# Design review: a minibinder against a carboxymuconolactone decarboxylase family protein

Target, a carboxymuconolactone decarboxylase family protein from Gammaproteobacteria: MSDSKSARLAPLPIPEWDDEIMDALGAFPGGLKFVMTQFQSESGDMRGSHVLGIFANYPALAKAFLTFNNHVAANSSLTFRERELLILRTGWLRKCEYEFVQHIVLGKRSGLTEEEIAGIQQGPDAAILQAEDALLVRAADELHKNTDLSDATYLALSEKYNHRQIMDIIGCVGCYTIIAFMANSLRVPMEEGAVPLDDTTRAEMLNQQ

Starting binder: SRQREAFEKFLRRARRMYRRFLGEKADEGAFDDFERRLRDLFDENPGLSDEDFAEFIINLYRELFKFILDAE

The predicted pose of the binder on its target:
């Protein structure tokens, strides 16, 4: 996968990570620890190692961004399930298979069903989505399409979420948009252990409006 | 030898990585014991081909990550 269609920047291999790199990646300790654990145990599941390896090329940027990413991923006022709804929809809208397939795994761990994930792919009007889930999917769509939340969506969000939670919704979509930009623009290859989308699902992602 | 120089460079980097990751929790004595174990491993593997030595170094990174994670 590393040569698949001209990776534009190679993820640094783990044996090239020095102490400056480890300090920067340590701004996202859960992600770094997972990769370290998988590497030392030879598990064969190295998911996340390539996006960390991309950031390893630029420790100053990595530290700044991963500090924010850690808030979104580990210290947010949203539940794990709510974050994964937003991330999955964002990755889908951004046509980022790398991000989407990783978050299928994390989304299922958060309690999302395969049917709900298919609903996230369809959008906020999917019949399987409960009203509260559909609202988050709609928020992600509006942020993606309009760089804004409509008055109706903001009012609906305000009935359930306080200001910090609304800022976390916006921040989550923004954070994972940046990850999608990096993964797509730099042609980040999938890691060992990642399960790619089937051809039908990939075509749906790429042909969406 | 070239392999010994690379090994010593790895050990210096490993100690810096350990200190940065553990911060105030870093235990220099514990790292000295770990380093001794790695030196024993190196001494037990003389005369490796370049390919085998590259793999040996990769395995030292695995040992280092295990040591760091266990110390946390």
């Amino acid at each position: 996968m590393s040569d698949s269609k001209s990776a534009r920047l190679a993820p640094l291999p783990i044996p090239e990570w020095d102490d400056e790199i480890m300090d920067a990646l340590g701004a996202f300790p859960g992600g770094l620890k997972f990769v370290m654990t998988q590497f030392q145990s030879e598990s064969g599941d190295m998911r996340g190692s390539h996006v960390l390896g991309i950031f390893a090329n630029y420790p100053a940027l990595a530290k700044a961004f991963l500090t924010f990413n850690n808030h979104v991923a580990a210290n947010s006022s949203l539940t794990f399930r709510e974050r994964e709804l937003l991330i999955l929809r964002t990755g889908w809208l951004r046509k980022c298979e790398y991000e989407f397939v990783q978050h299928i795994v994390l989304g299922k761990r958060s309690g999302l069903t395969e049917e709900e994930i298919a609903g996230i792919q369809q959008g906020p009007d999917a019949a399987i989505l409960q009203a509260e889930d559909a609202l988050l999917v709609r928020a992600a769509d509006e942020l993606h399409k309009n760089t804004d939340l409509s008055d109706a969506t903001y009012l609906a969000l305000s009935e359930k979420y306080n200001h910090r939670q609304i800022m976390d919704i916006i921040g989550c979509v923004g954070c994972y948009t940046i990850i999608a930009f990096m993964a797509n623009s730099l042609r980040v290859p999938m890691e060992e252990g990642a399960v790619p989308l089937d051809d039908t699902t990939r075509a749906e992602m790429l042909n969406q409006q | 030898s070239r392999q010994r120089e690379a090994f010593e460079k790895f050990l210096r980097r490993a100690r810096r990585m350990y200190r940065r990751f553990l911060g105030e929790k870093a235990d220099e004595g514990a790292f000295d014991d770990f380093e001794r174990r790695l030196r024993d491993l190196f001494d037990e593997n003389p005369g490796l081909s370049d390919e085998d030595f590259a793999e040996f170094i990769i395995n030292l990174y695995r040992e280092l990550f295990k040591f760091i994670l266990d110390a946390e």

All structures and binding effects here were computed, not measured.

## 1. Arg16 to His, Tyr61 to Ile, Arg62 to Tyr

The short version for these changes: likely much worse binding. In the starting binder, Arg16 on helix 1 formed a salt bridge with target Asp19. On helix 3, Tyr61 and Arg62 hydrogen-bonded to the backbone of target Pro15 and Phe39, respectively, and both lay against Phe39. The mutant could not be placed reliably, so no single change could be blamed. The starting design remained the parent.

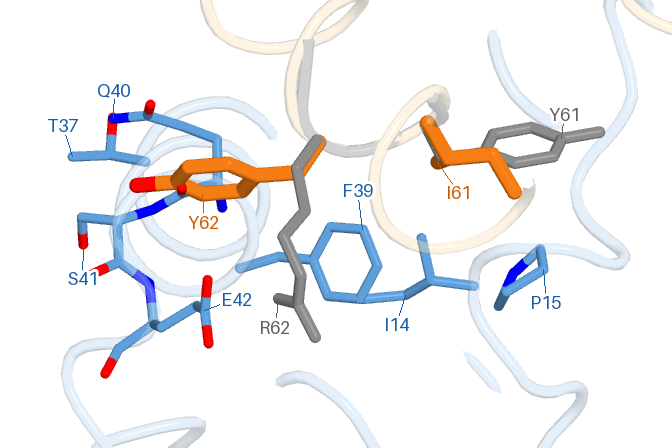
Binder Arg62 to Tyr and Tyr61 to Ile, overlaid on the parent's pose near target Pro15, Phe39 and Gln40, with old side chains gray, new ones orange and target residues blue. These views use one predicted model apiece and draw its polar contacts as dashes; the description keeps to bonds found in a majority of the models.

## 2. Arg20 to Ile

Arg20 to Ile probably made a worse binder. This helix 1 arginine had paired with target Asp19 and rested against Asp23, whereas isoleucine only grazed target Met22, Gly26 and Leu32. Binder Phe65 also lost touch with target Met22 and Gln40. The mutant apparently gave up a salt bridge for little nonpolar contact, and was dropped.

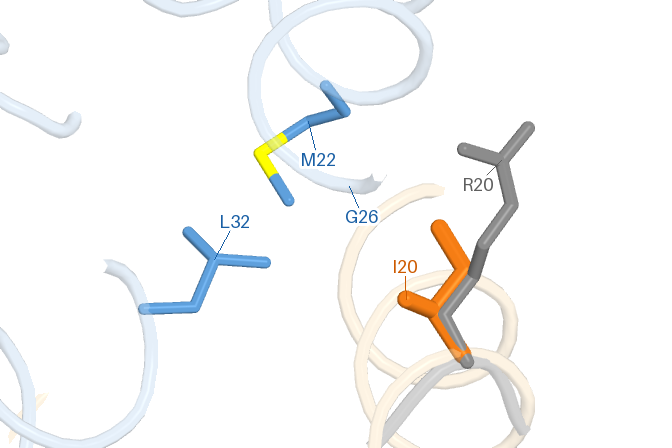
Binder Arg20 to Ile beside target Met22, Gly26 and Leu32, with the parent overlaid on the new pose.

## 3. Phe21 to Val

Under Phe21 to Val, predicted affinity fell. From helix 1, the ring had reached target Lys33 and Met36. Valine made no lasting contact, presumably being too short in this pose, and binder Glu72 stopped packing against target Lys33. The parent was kept.

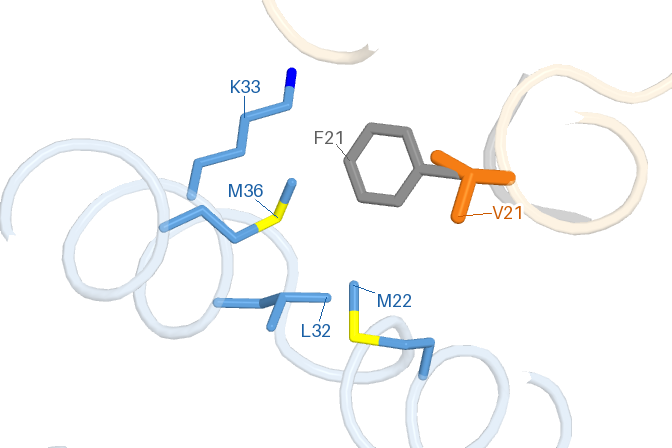
Binder Phe21 to Val near target Met22, Leu32, Lys33 and Met36.

## 4. Arg13 to Ile, Phe34 to Leu, Ile58 to Tyr

With these changes, modelled association seemed to improve. Ile13 on helix 1 lay against target Asp18, as arginine had, and position 34 on helix 2 stayed off the interface. On helix 3, Tyr58 kept the contact with target Phe39 and added Pro15. A ring spanning these nonpolar residues was a plausible source of the gain, though it was not tested alone. This mutant became the parent.

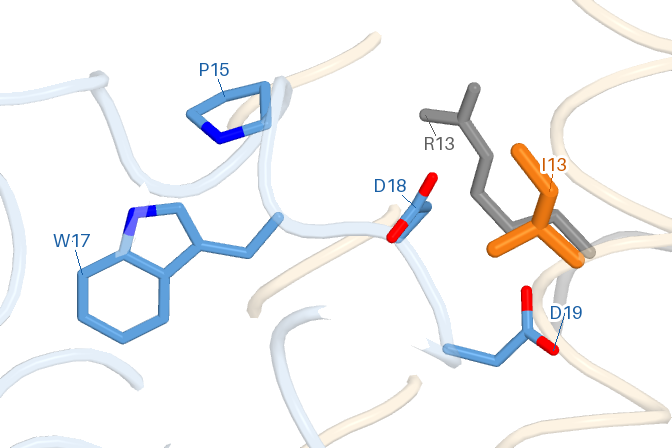
Binder Arg13 to Ile near target Pro15, Trp17, Asp18 and Asp19.

## 5. Ile13 to Val, Ile68 to Leu, Leu69 to Gln

In short, this combination likely bound far worse. Binder Ile13 had touched target Asp18, while Ile68 and Leu69 on helix 3 covered target Met36, with Leu69 also reaching Thr37. Polar glutamine may have suited the methionine poorly, but no dependable pose emerged to show this. The changes were discarded.

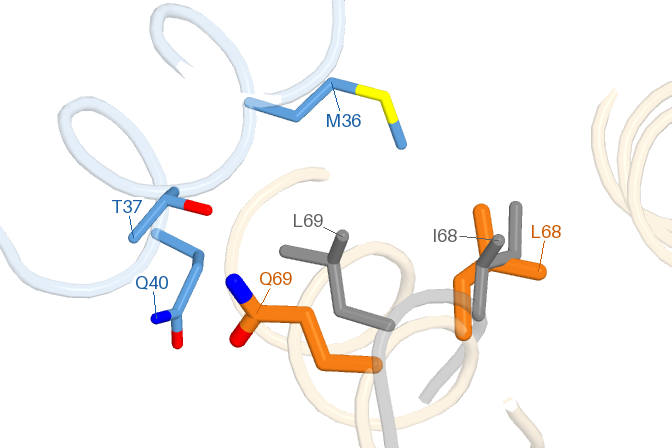
Binder Leu69 to Gln and Ile68 to Leu, overlaid on the parent's pose beside target Met36, Thr37 and Gln40.

## 6. Arg16 to Tyr, Arg62 to Glu, Phe65 to Trp

This mutant was probably a much worse binder. In the parent, Arg16 and Arg62 formed salt bridges with target Asp19 and Glu42, and Phe65 on helix 3 nestled among target Ile14, Met22, Met36, Phe39 and Gln40. Lost charge pairing or crowding by tryptophan could each have mattered, but the mutant's placement was too uncertain to tell. The parent stood.

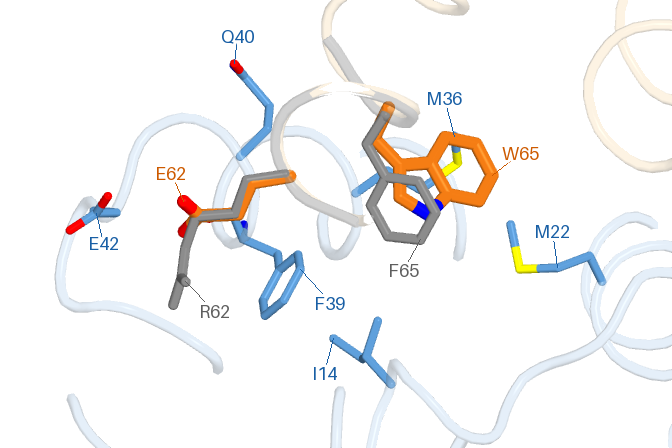
Binder Phe65 to Trp and Arg62 to Glu, overlaid on the parent's pose near target Met36, Phe39, Gln40 and Glu42.

## 7. Phe56 to Leu

Under Phe56 to Leu, computed affinity rose. Neither side chain at this helix 3 position had steady contact with the target, and binder Arg62 even lost its salt bridge with target Glu42. The contacts did not explain the gain. Leu56 was carried into the new parent.

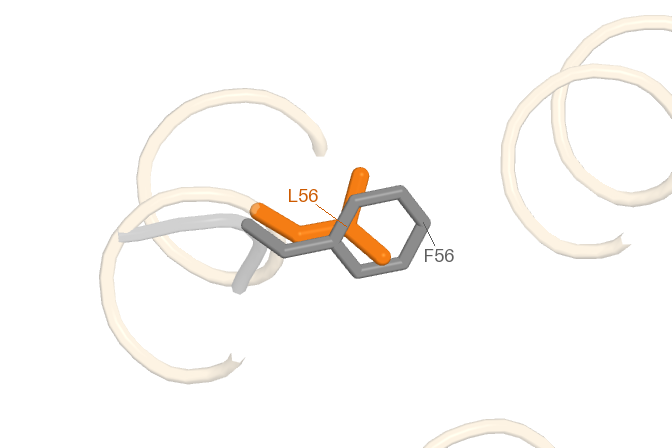
Binder Phe56 to Leu, with no target residue close enough to draw.

## 8. Ile13 to Lys, Lys66 to Phe, Ile68 to Ser

With these changes, predicted association deteriorated sharply. Binder Ile13, Lys66 and Ile68 had rested on target Asp18, Gln40 and Met36, respectively. Small, polar serine may have left Met36 less covered, but without a trustworthy pose the cause remained open. None of the changes was kept.

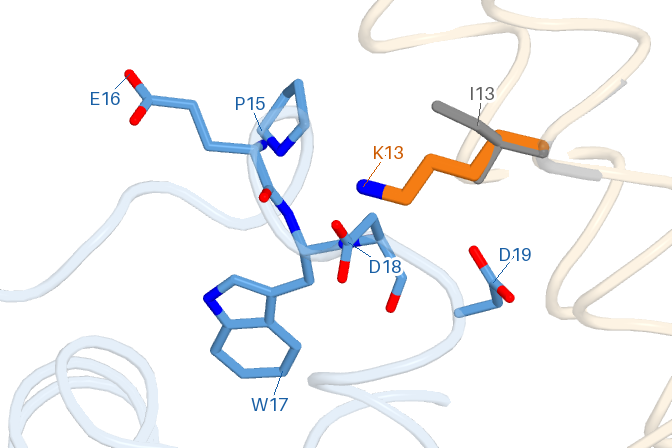
Binder Ile13 to Lys, overlaid on the parent's pose near target Glu16, Asp18 and Asp19.

## 9. Arg20 to Ile, Phe21 to Val, Asp33 to Ala

The short version here: likely better binding. The pose shifted, and binder Ile20 traded arginine's salt bridges with target Asp19 and Asp23 for a nonpolar patch of Met22, Gly26, Pro29 and Leu32. Binder Val21 kept the ring's contacts with target Leu32 and Met36, though not Met22. Binder position 33, on helix 2, stayed off the interface. Elsewhere, binder Arg12 gained a salt bridge with target Asp19 and Ile13 reached Asp19 and Met22, while binder Tyr61 lost its hydrogen bond to target Pro15.

Ile20 and Val21 had each scored worse alone in the starting design. Together they may have let helix 1 settle differently, although Ala33 or the intervening changes could also have contributed. This mutant became the parent.

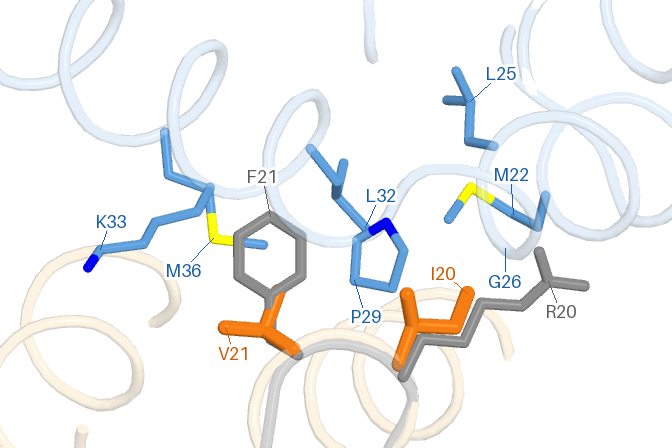
Binder Arg20 to Ile and Phe21 to Val near target Met22, Gly26, Pro29, Leu32 and Met36, with the parent overlaid on the new pose.

## 10. Ile13 to Arg, Val21 to Leu, Tyr58 to Ile

These changes probably gave a far worse binder. Binder Arg13 hydrogen-bonded to the backbone of target Pro15 and still touched Asp18, but lacked isoleucine's contacts with Asp19 and Met22. Binder Leu21 met the same partners as valine. Binder Ile58 only brushed target Pro15 and Phe39, where tyrosine had covered both plus Met46, and Arg12 lost its salt bridge with target Asp19. The new hydrogen bond apparently could not offset these losses, and the parent was retained.

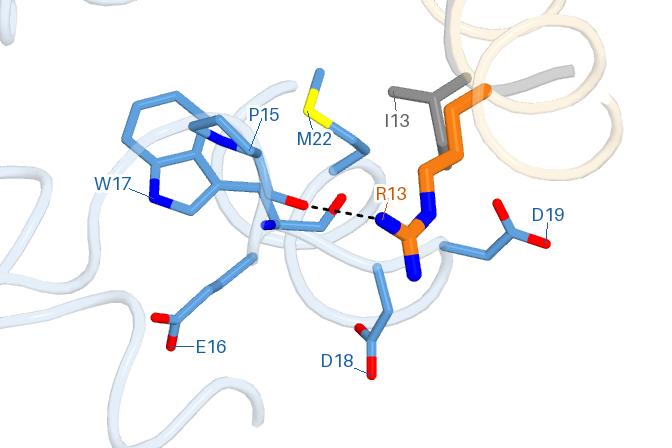
Binder Ile13 to Arg near target Pro15, Asp18, Asp19 and Met22.

## 11. Met17 to Ala

Under Met17 to Ala, predicted affinity dropped steeply. This helix 1 methionine had fitted among target Trp17, Met22, Leu32 and Met36, whereas alanine scarcely reached Met22, Leu32 and Met36. As a lone change, it suggested that this hydrophobic pocket needed a long side chain to fill it. Met17 stayed.

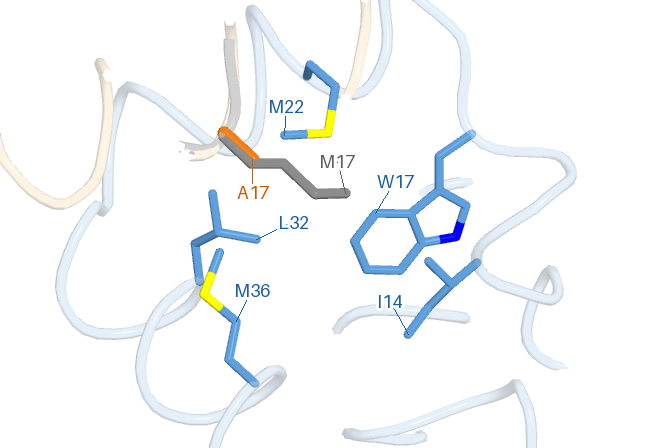
Binder Met17 to Ala among target Ile14, Trp17, Met22, Leu32 and Met36.

## 12. Lys9 to Arg

With Lys9 to Arg, modelled association seemed to hold. This helix 1 lysine had only skimmed target Pro15 through Asp18, and arginine made no persistent contact. Exchanging positive side chains at the rim apparently mattered little, and the change was not adopted.

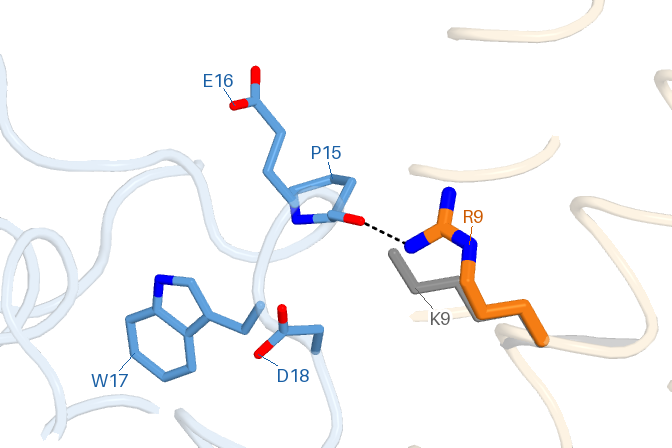
Binder Lys9 to Arg near target Pro15, Glu16, Trp17 and Asp18.

## 13. Tyr58 to Ile, Tyr61 to Glu, Lys66 to Gln

In brief, this mutant likely bound much worse. Binder Ile58 kept only a faint touch on target Phe39. Binder Glu61 lay against target Phe39 and Met46 but lost tyrosine's contacts with Ile14 and Pro15. Binder Gln66 gained a hydrogen bond to target Gln40, while Met17 and Val21 came away from target Leu32. Removing both rings and putting a charge on a nonpolar surface probably outweighed the new bond. The parent was unchanged.

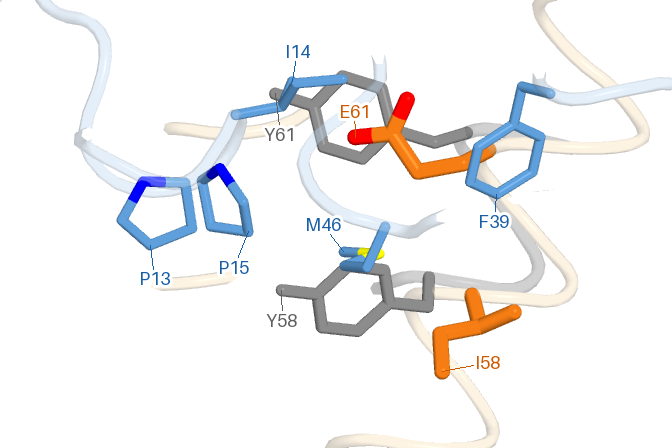
Binder Tyr61 to Glu and Tyr58 to Ile near target Ile14, Pro15, Phe39 and Met46.

## 14. Arg12 to Met, Arg16 to Asn, Ile57 to Phe

The probable result was a far weaker binder. Both helix 1 arginines had formed salt bridges with target Asp19, and Ile57 on helix 3 had rested on target Pro15. Neutral replacements could not supply that charge pairing, but the mutant had no reliable pose and the bulkier Phe57 might also have interfered. It was set aside.

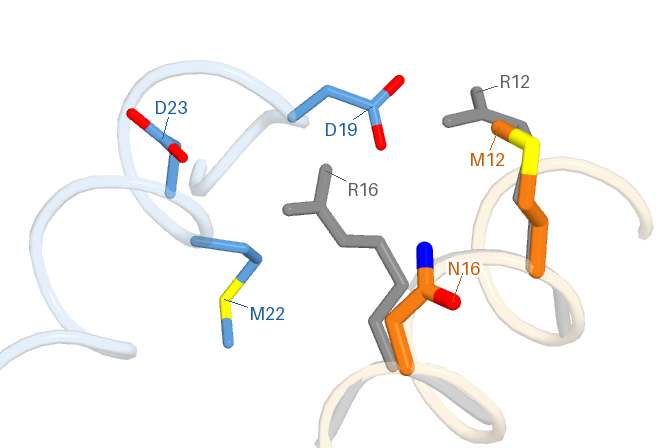
Binder Arg16 to Asn and Arg12 to Met, overlaid on the parent's pose near target Asp19, Met22 and Asp23.

## 15. Arg12 to Gly, Ile13 to Phe, Arg16 to Phe

Under these changes, computed affinity fell heavily. Binder Gly12 made no stable contact, Phe13 met target Ile14 and Met22 but left Asp18 and Asp19, and Phe16 retained only target Met22. Binder Ile20 and Val21 also lost target Leu32. Leaving target Asp19 without its arginines was a plausible cause, and glycine may have loosened the helix. The parent was kept.

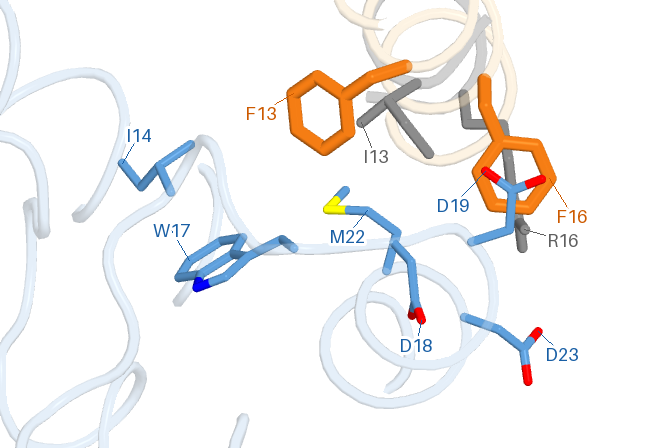
Binder Ile13 to Phe and Arg16 to Phe near target Ile14, Asp18, Asp19 and Met22.

## What the predictions favored

The best design was mutant 9, which carried the changes from mutants 4 and 7. It had a confidently modelled interface and was predicted to bind far better than the start.

Final binder: SRQREAFEKFLRIARRMYRIVLGEKADEGAFDALERRLRDLFDENPGLSDEDFAELIYNLYRELFKFILDAE

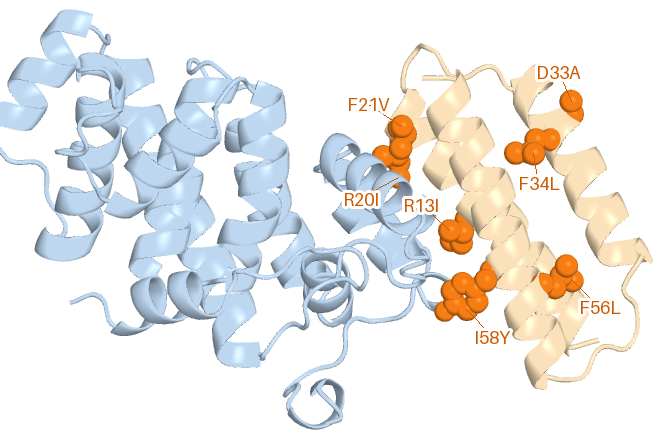
The final complex, with the target pale blue, the binder pale orange and side chains that differ from the start as orange spheres.

The predictions favored nonpolar coverage from helices 1 and 3, with charge pairs alongside. On helix 1, binder Met17 had the clearest support, as a long hydrophobic side chain among target Trp17, Met22, Leu32 and Met36. Branched aliphatic residues at binder positions 13, 20 and 21 extended that coverage, although Ile20 and Val21 were favored only together and in a later parent. Binder Arg12 and Arg16 supplied positive charge for target Asp19.

On helix 3, the favored design placed aromatic Tyr58 and Tyr61 over target Pro15 and Phe39, with Ile57 and Arg62 beside them. Binder Phe65, Ile68 and Leu69 covered target Met36, and the terminal Glu72 paired with target Lys33.

The predictions argued against shrinking binder Met17, removing the arginines facing target Asp19, replacing the binder's tyrosines, or putting polar residues over target Met36. Only the first of these was tested in isolation.